A binder at this site had to cover two kinds of surface at once: helices that mixed hydrophobic and charged side chains, and loops that offered polar side chains and backbone groups. The target was a putative zinc ribbon domain-containing protein from unclassified Bacteroidota, and the binder was a nanobody, numbered here sequentially along its chain.

Target sequence: MEKQICQSCGITLTEENKGLNADKSQNEEYCHYCFNYGEFTEPKMTLDLQIKKLSEMAISNFNLSEDEALTMAKKTLPKLKRWQH

Starting nanobody: QVQLQESGGGSVQPGGSLTLSCAASGYTKGFFISGWFRQAPGKENEGVAAILTNGGTATYADSVKGRFTISRDNAKDTVYLRMNSLKPEDTAIYYCASVKKPVVDSSDLLYWGQGTQVTVSS

Modelled complex:
């Protein structure tokens, strides 16, 4: 069975981390870190800022170089629905 | 309670191969990034490889590119590091780590294991 991913940040969606629609039903496209109660938690986030955020997490948690971390983020995030217009 | 357990370490001659495993147990769903780092005696931790759990995009330190491969088996909640063409310089304790949240700030959601020794000597 193919697993769904958050179309904003890329985390694998689970029954526990799905965001909520305005009617409190589970959203099937976004996790609760990115989307809750029918709204994005950071509505002014841009793709460039999300790339920076993922890169900083990789640098701080895995001691990877900035270049390696940016490469990983730039390969993954632009493909997600939220960032495609 | 999340637990990570490394295995697969050992001693090999230069040019040999080993595959490390990192098995996750407990509440393991929702990992975002998993990876490996290593620490040689008297040296600081060095990042080795990381993989995004959502689609398998991976990145590697320059020192291991072309020789090491990180992969993930989502059904087993297990991350692997396949190490080929091993060199004495690869001798270190190897640790796996996983992050659950897509946030940067300090978090109790960085998990790592106890480490497994890899020794490469002629």
């Amino acid at each position: 069975m193919e697993k769904q991913i958050c179309q904003s940040c890329g985390i694998t969606l689970t029954e526990e981390n799905k965001g909520l629609n305005a009617d409190k039903s589970q959203n099937e496209e976004y996790c609760h870190y990115c989307f809750n109660y029918g709204e994005f938690t950071e509505p002014k986030m841009t793709l460039d800022l999300q790339i920076k955020k993922l890169s900083e997490m990789a640098i701080s948690n895995f001691n990877l170089s900035e270049d390696e971390a940016l490469t990983m983020a730039k390969k993954t995030l632009p493909k997600l629905k939220r960032w495609q217009h | 309670q999340v637990q990570l357990q490394e295995s697969g370490g050992g001693s090999v001659q230069p040019g040999g191969s080993l595959t490390l495993s990192c098995a996750a147990s407990g509440y393991t769903k929702g990992f975002f990034i998993s990876g490996w780092f290593r620490q040689a005696p008297g040296k600081e931790n060095e990042g080795v490889a990381a993989i995004l759990t959502n689609g398998g995009t991976a990145t590697y330190a320059d020192s291991v590119k072309g020789r090491f491969t990180i992969s993930r088996d989502n059904a087993k909640d297990t991350v692997y590091l396949r190490m080929n063409s091993l060199k004495p310089e690869d001798t270190a304790i190897y640790y796996c780590a996983s992050v659950k949240k897509p946030v940067v700030d300090s978090s109790d959601l960085l998990y790592w294991g106890q480490g497994t020794q890899v020794t490469v000597s002629s």

All structures and effects on binding were computed with a model, not measured. Each step added mutations to the best design so far, called the template.

At the start, F32 in the binder's CDR1 bridged the target's loop residues G10 and I11 and its helical L54 and M57. In CDR2, L52, T57 and T59 gathered around target M72. In CDR3, V99 met target N61 and F62, while K101 and P102 lay against target Y33.

The first step, G35A/V103L/V104P, was predicted to weaken binding. In the template, binder V104 had rested on target K53 and E56, while G35 and V103 made only marginal contact. The variant could not be placed reliably, so its contacts offered no explanation. Proline restricts the backbone and may have distorted CDR3, but its effect was not isolated.

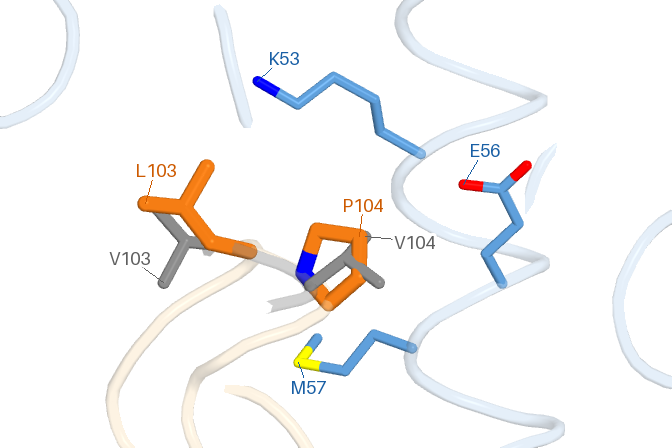
V104P and V103L near target K53, E56 and M57, with old side chains in gray, new ones in orange and target residues in blue. These views use one predicted model apiece and draw its polar contacts as dashes; a bond that most other predictions lack is treated as absent in the text.

Under N54G/V103T/L110M, predicted affinity went up. Binder N54 had touched target I5 and G10 and hydrogen-bonded to the G10 backbone. With glycine there, the backbones of binder T53 and G54 both bonded to target T12, suggesting that removing the side chain let the loops fit together differently. The flexible M110 lay against target N61 and F62, where leucine had only grazed N61, and T103 stayed peripheral. Although CDR1 lost contact with target T14 and E16, this variant became the template.

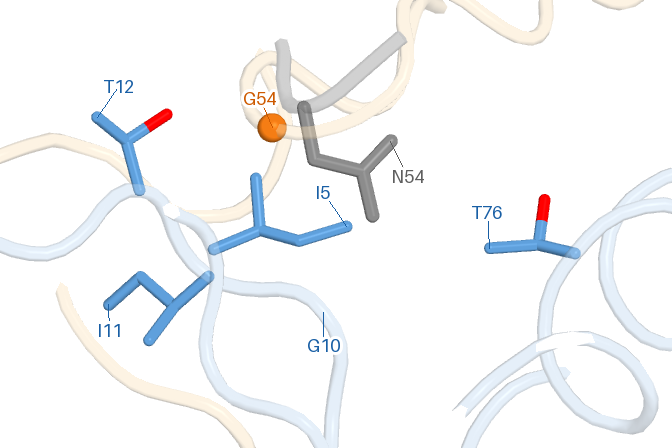
N54G beside target I5, G10, I11 and T12.

On a computed reading, I33M seemed to help binding, and it was kept. The binder's isoleucine had touched target F62, whereas methionine reached both A58 and F62. A longer, unbranched side chain probably suited this hydrophobic patch better. Elsewhere, binder K65 met target E68, and the backbone of binder N74 bonded to target K3.

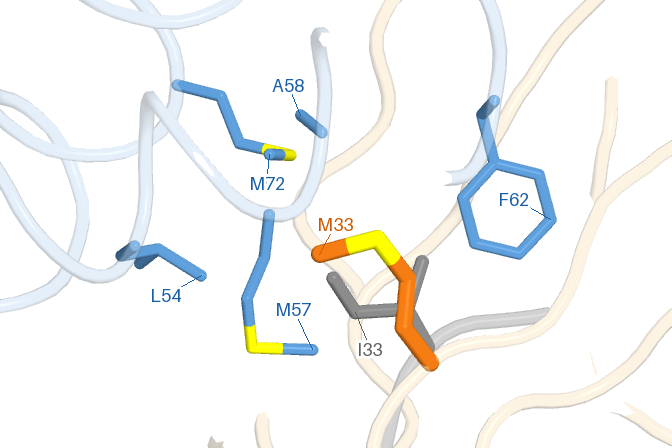
I33M among target M57, A58, F62 and M72.

The model's verdict on F31Y/V99G was detrimental. Binder Y31 gained packing and backbone hydrogen bonds with target T12, while binder T53 lost its own bond there. V99 had covered target M57, N61 and F62, and glycine left only glancing contact. Uncovering that largely nonpolar surface plausibly cost more than the new bonds repaid.

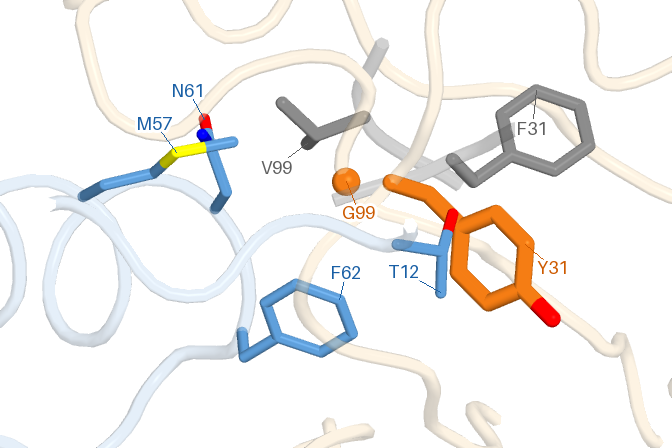
V99G and F31Y with target T12, M57, N61 and F62.

G30M/G35T/P102E was expected to weaken binding greatly. Binder P102 had sat against target C9 and Y33, its backbone bonded to target K53, and both glycines had lain at the margin of contact. No dependable complex emerged for the variant. Replacing a nonpolar ring with a charge could have been costly, as could adding bulk at either glycine.

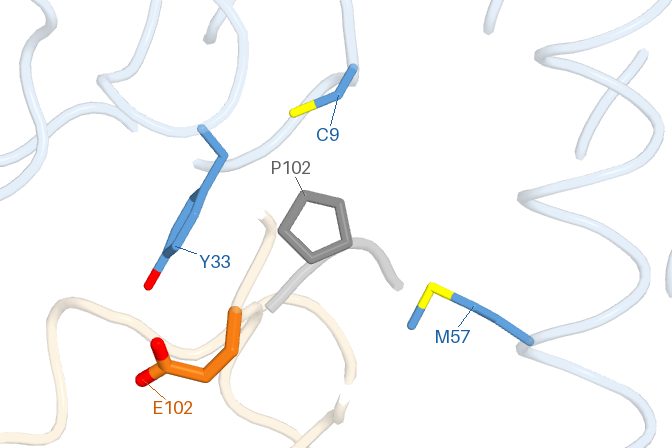
P102E, overlaid on the template's pose, near target C9, Y33 and M57.

With V99S/K101W, modelled affinity went down. Binder W101 traded the lysine's contact with target Y33 for C9, Q50, K53 and L54. Binder S99 kept target F62 but gave up M57 and N61. As with glycine earlier, a smaller, less hydrophobic residue at 99 may have been the liability, and the tryptophan's wider reach did not rescue the pair.

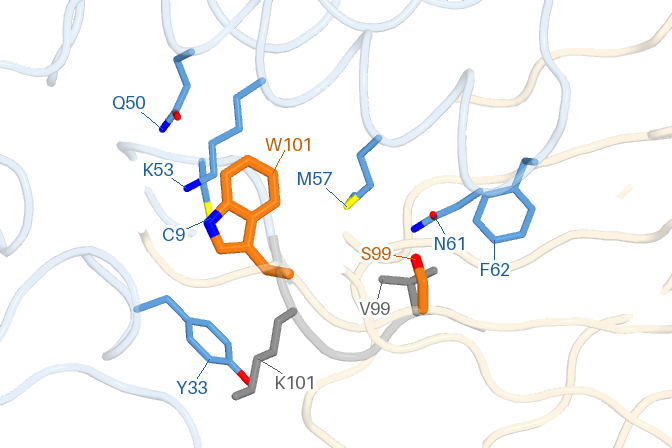
K101W and V99S with target C9, Y33, Q50, K53 and F62.

K101R/T103S looked binding-neutral in the prediction, and the template stayed. Binder R101 lay on target Y33 as lysine had, and S103, like threonine, only brushed target K53, M57 and N61. Both mutations conserved the local chemistry, a long positive side chain beside an aromatic ring and a small hydroxyl at the rim.

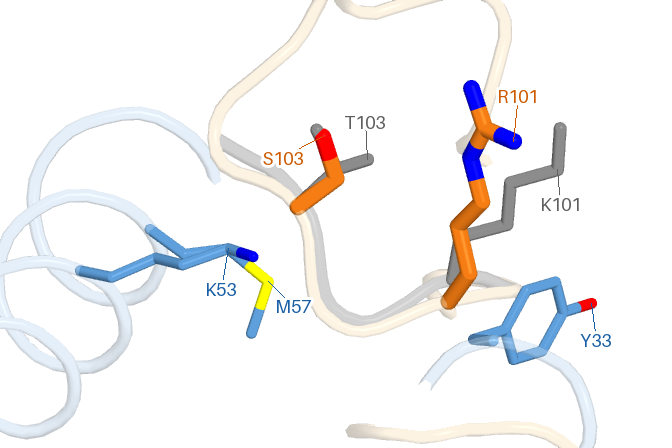
K101R and T103S near target Y33, K53 and M57.

For S34L/G54Y/G55P, the computed verdict was unfavorable. The backbone of binder G54 had bonded to target G10 and T12, and tyrosine replaced those bonds with packing against target I5. P55 reached target T76, L34 remained marginal, and CDR1 lost bonds to target T14 and N17. Glycine permits turns that other residues strain to make, so replacing two in a row probably reshaped CDR2.

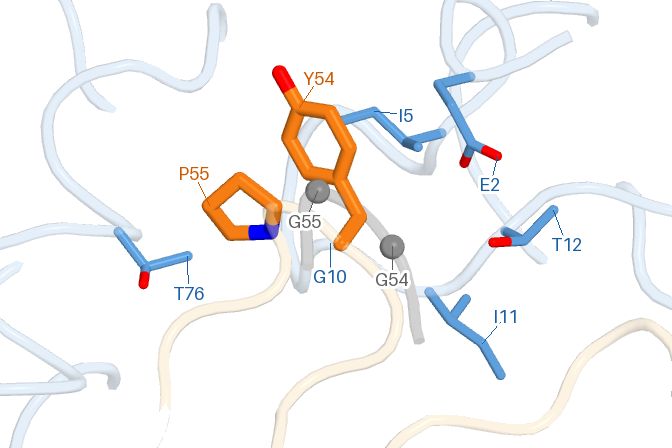
G54Y and G55P beside target I5, G10, T12 and T76.

The prediction for T28E/G35A/G54L was much weaker binding. The binder's new leucine touched target I5, T76 and L80, but the backbone bonds to target G10 and T12 disappeared again. Binder E28 lay against target E16 and N17 without the threonine's hydrogen bonds, putting two acids close together, while A35 met target F62. The added packing apparently could not make up for the lost polar contacts.

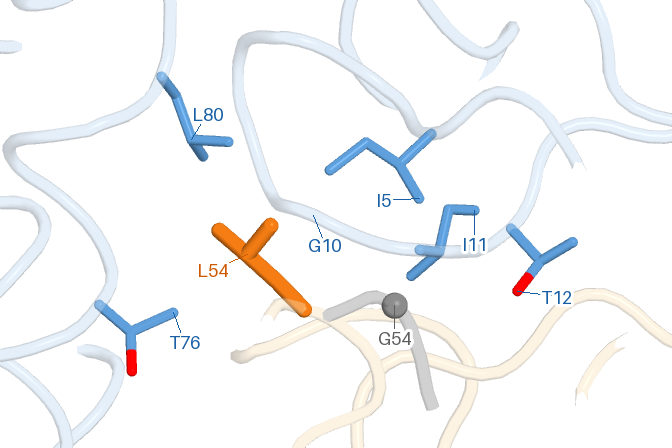
G54L with target I5, G10, T12, T76 and L80.

Under F32L/T57I, predicted affinity fell sharply. Binder L32 kept target I11, L54 and M57 but no longer reached C9 as the aromatic ring had. Binder I57 still touched target M72 and K75, yet had no hydroxyl to bond with target T76. Each mutation removed a specific interaction, and either loss could have dominated.

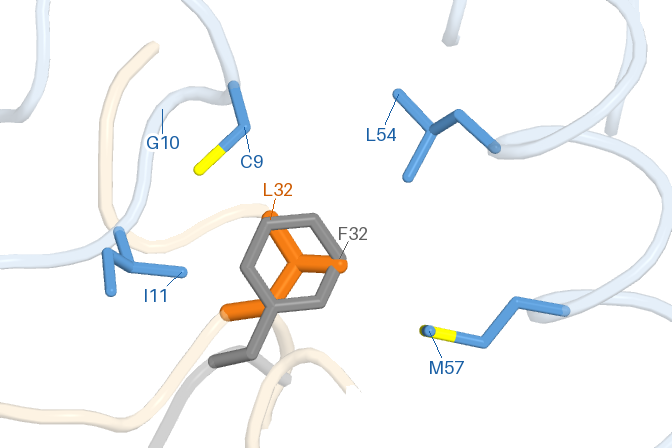
F32L among target C9, I11, L54 and M57.

In the model, F31L/G55V seemed to help binding a great deal, and the pair entered the template. Binder V55 rested on target I5 and T76, where glycine had hardly reached I5. L31 was as marginal as the phenylalanine before it. Binder K29 regained target T14, although backbone bonds to target T12, T14 and N17 were lost. The valine's nonpolar packing was the most visible explanation, but an indirect contribution from L31 could not be excluded.

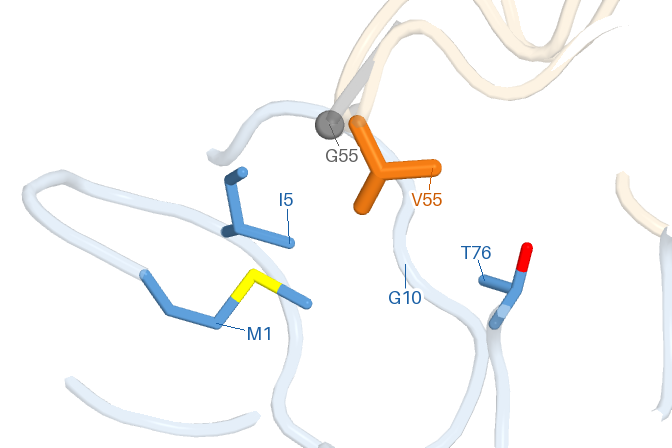
G55V near target I5, G10 and T76.

G54L/S106Y was computed to be strongly detrimental. Binder G54 made only light contact in this template, and leucine there pressed against target Q4, I5 and T12. Y106 found no stable partner, and binder F32 and P102 both lost target C9. Bulk at 54 may have shifted the binder, buying local contact at the expense of the fit elsewhere.

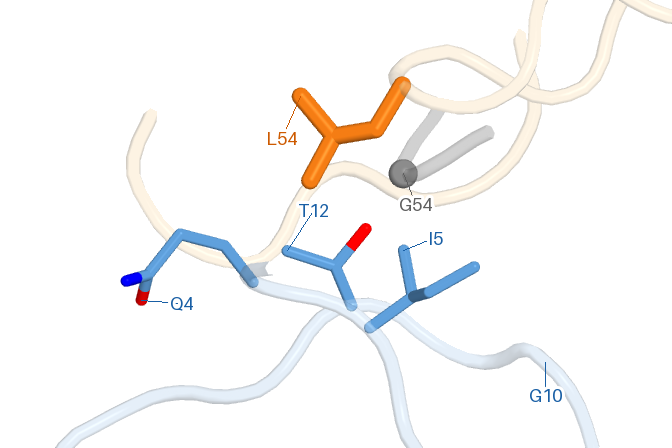
G54L beside target Q4, I5, G10 and T12.

V55G/K101D/M110L was predicted to weaken binding severely. Two mutations reverted binder residues that had covered target I5 and T76 (V55) and target N61 and F62 (M110). The third put a short acid in place of the lysine that had lain on target Y33. Any of them could have mattered, and the variant's placement was too uncertain to show new contacts.

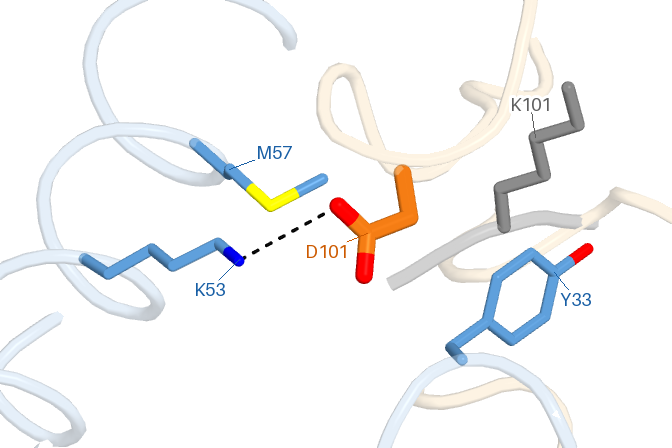
K101D with target Y33, K53 and M57.

With T53V/K100R, computed affinity rose, and both mutations were carried forward. Binder position 53 had no persistent target contact before or after, and R100, like lysine, only skimmed target I11 and Y33. Binder K29 lost target T14. The contacts did not explain this gain.

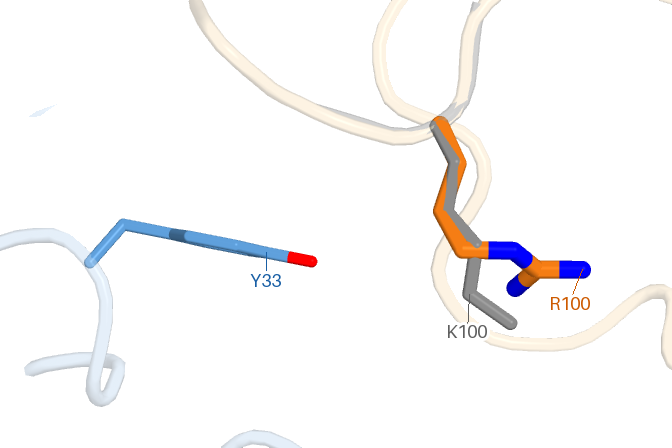
K100R near target Y33.

G54D/V55D/K101D seemed, by prediction, to hurt binding badly, and the model settled on no trustworthy arrangement. Binder G54 had sat near target I5, G10 and T12, with V55 on target T76 and K101 on target Y33. Carboxylates are costly to remove from water, and none of those partners offered a positive charge in return, which may account for the result.

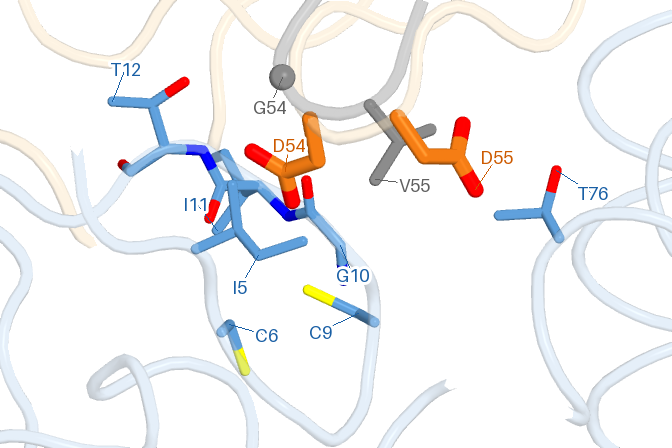
G54D and V55D, overlaid on the template's pose, near target I5, G10, T12 and T76.

The modelled verdict on F32Y/V55I was inconsequential, so the template was retained. Binder Y32 preserved the ring's contacts and added a hydrogen bond to the backbone of target C9. I55 extended the valine's contact with target T76 to I5 and G10. Similar side chains appeared to be tolerated, though their extra contacts brought no clear benefit.

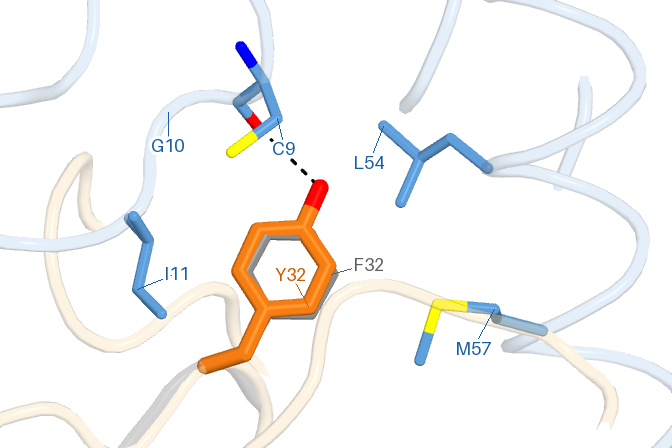
F32Y among target C9, G10, I11, L54 and M57.

G30D/D105H/S106T was expected to weaken binding. Binder D30 formed hydrogen bonds to target N17 and Y33, where glycine had made only faint contacts. Position 105 remained without a steady partner, and 106 still just grazed target N61. The contacts gave no clear cause, although the new bonds may not have repaid the loss of glycine's flexibility or the cost of partly burying a charge.

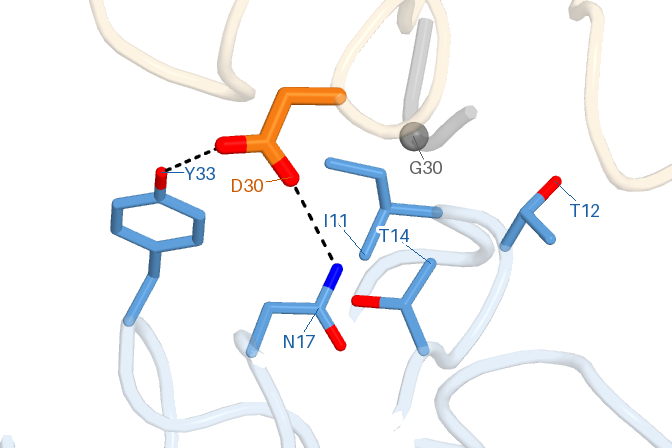
G30D near target T14, N17 and Y33.

The best design overall was the template left by T53V/K100R. It carried F31L/I33M/T53V/N54G/G55V/K100R/V103T/L110M, had a confidently modelled interface, and was predicted to bind far better than the start.

Final nanobody: QVQLQESGGGSVQPGGSLTLSCAASGYTKGLFMSGWFRQAPGKENEGVAAILVGVGTATYADSVKGRFTISRDNAKDTVYLRMNSLKPEDTAIYYCASVRKPTVDSSDLMYWGQGTQVTVSS

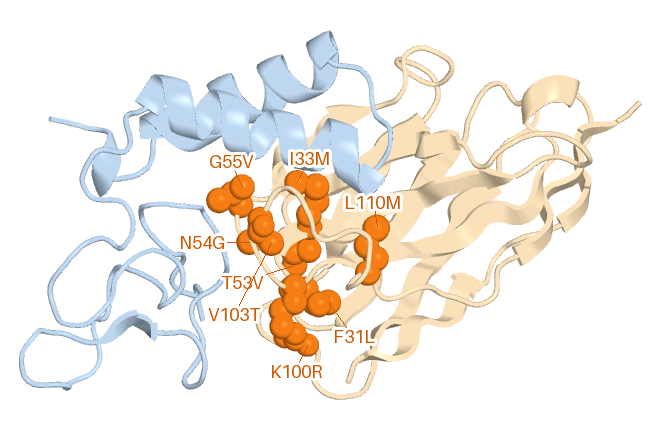
The whole final complex, with the target in pale blue, the binder in pale orange and side chains that differ from the start as orange spheres.

The predictions favored a binder that covered the target's hydrophobic surface. An aromatic ring at binder position 32 spanned target C9, I11, L54 and M57, while binder M33, F37, A50, V99 and M110 surrounded target F62. Only I33M was shown to help on its own, so the other preferences were inferred from combined mutations. In CDR2, the favored pattern was L52 against target L54, M72 and T76, glycine at 54, a branched nonpolar valine or isoleucine at 55, and threonine at 57 to bond with target T76. In CDR3, it was lysine or arginine at 101 and proline at 102, both against target Y33.

The predictions went against variants with bulk at binder position 54, a small residue at 99, replacements for G30 or G35, or acids at 54, 55, 101 or 102. They favored keeping the binder's glycines at 30, 35 and 54 and placing well-sized nonpolar side chains nearby, rather than simply adding contacts.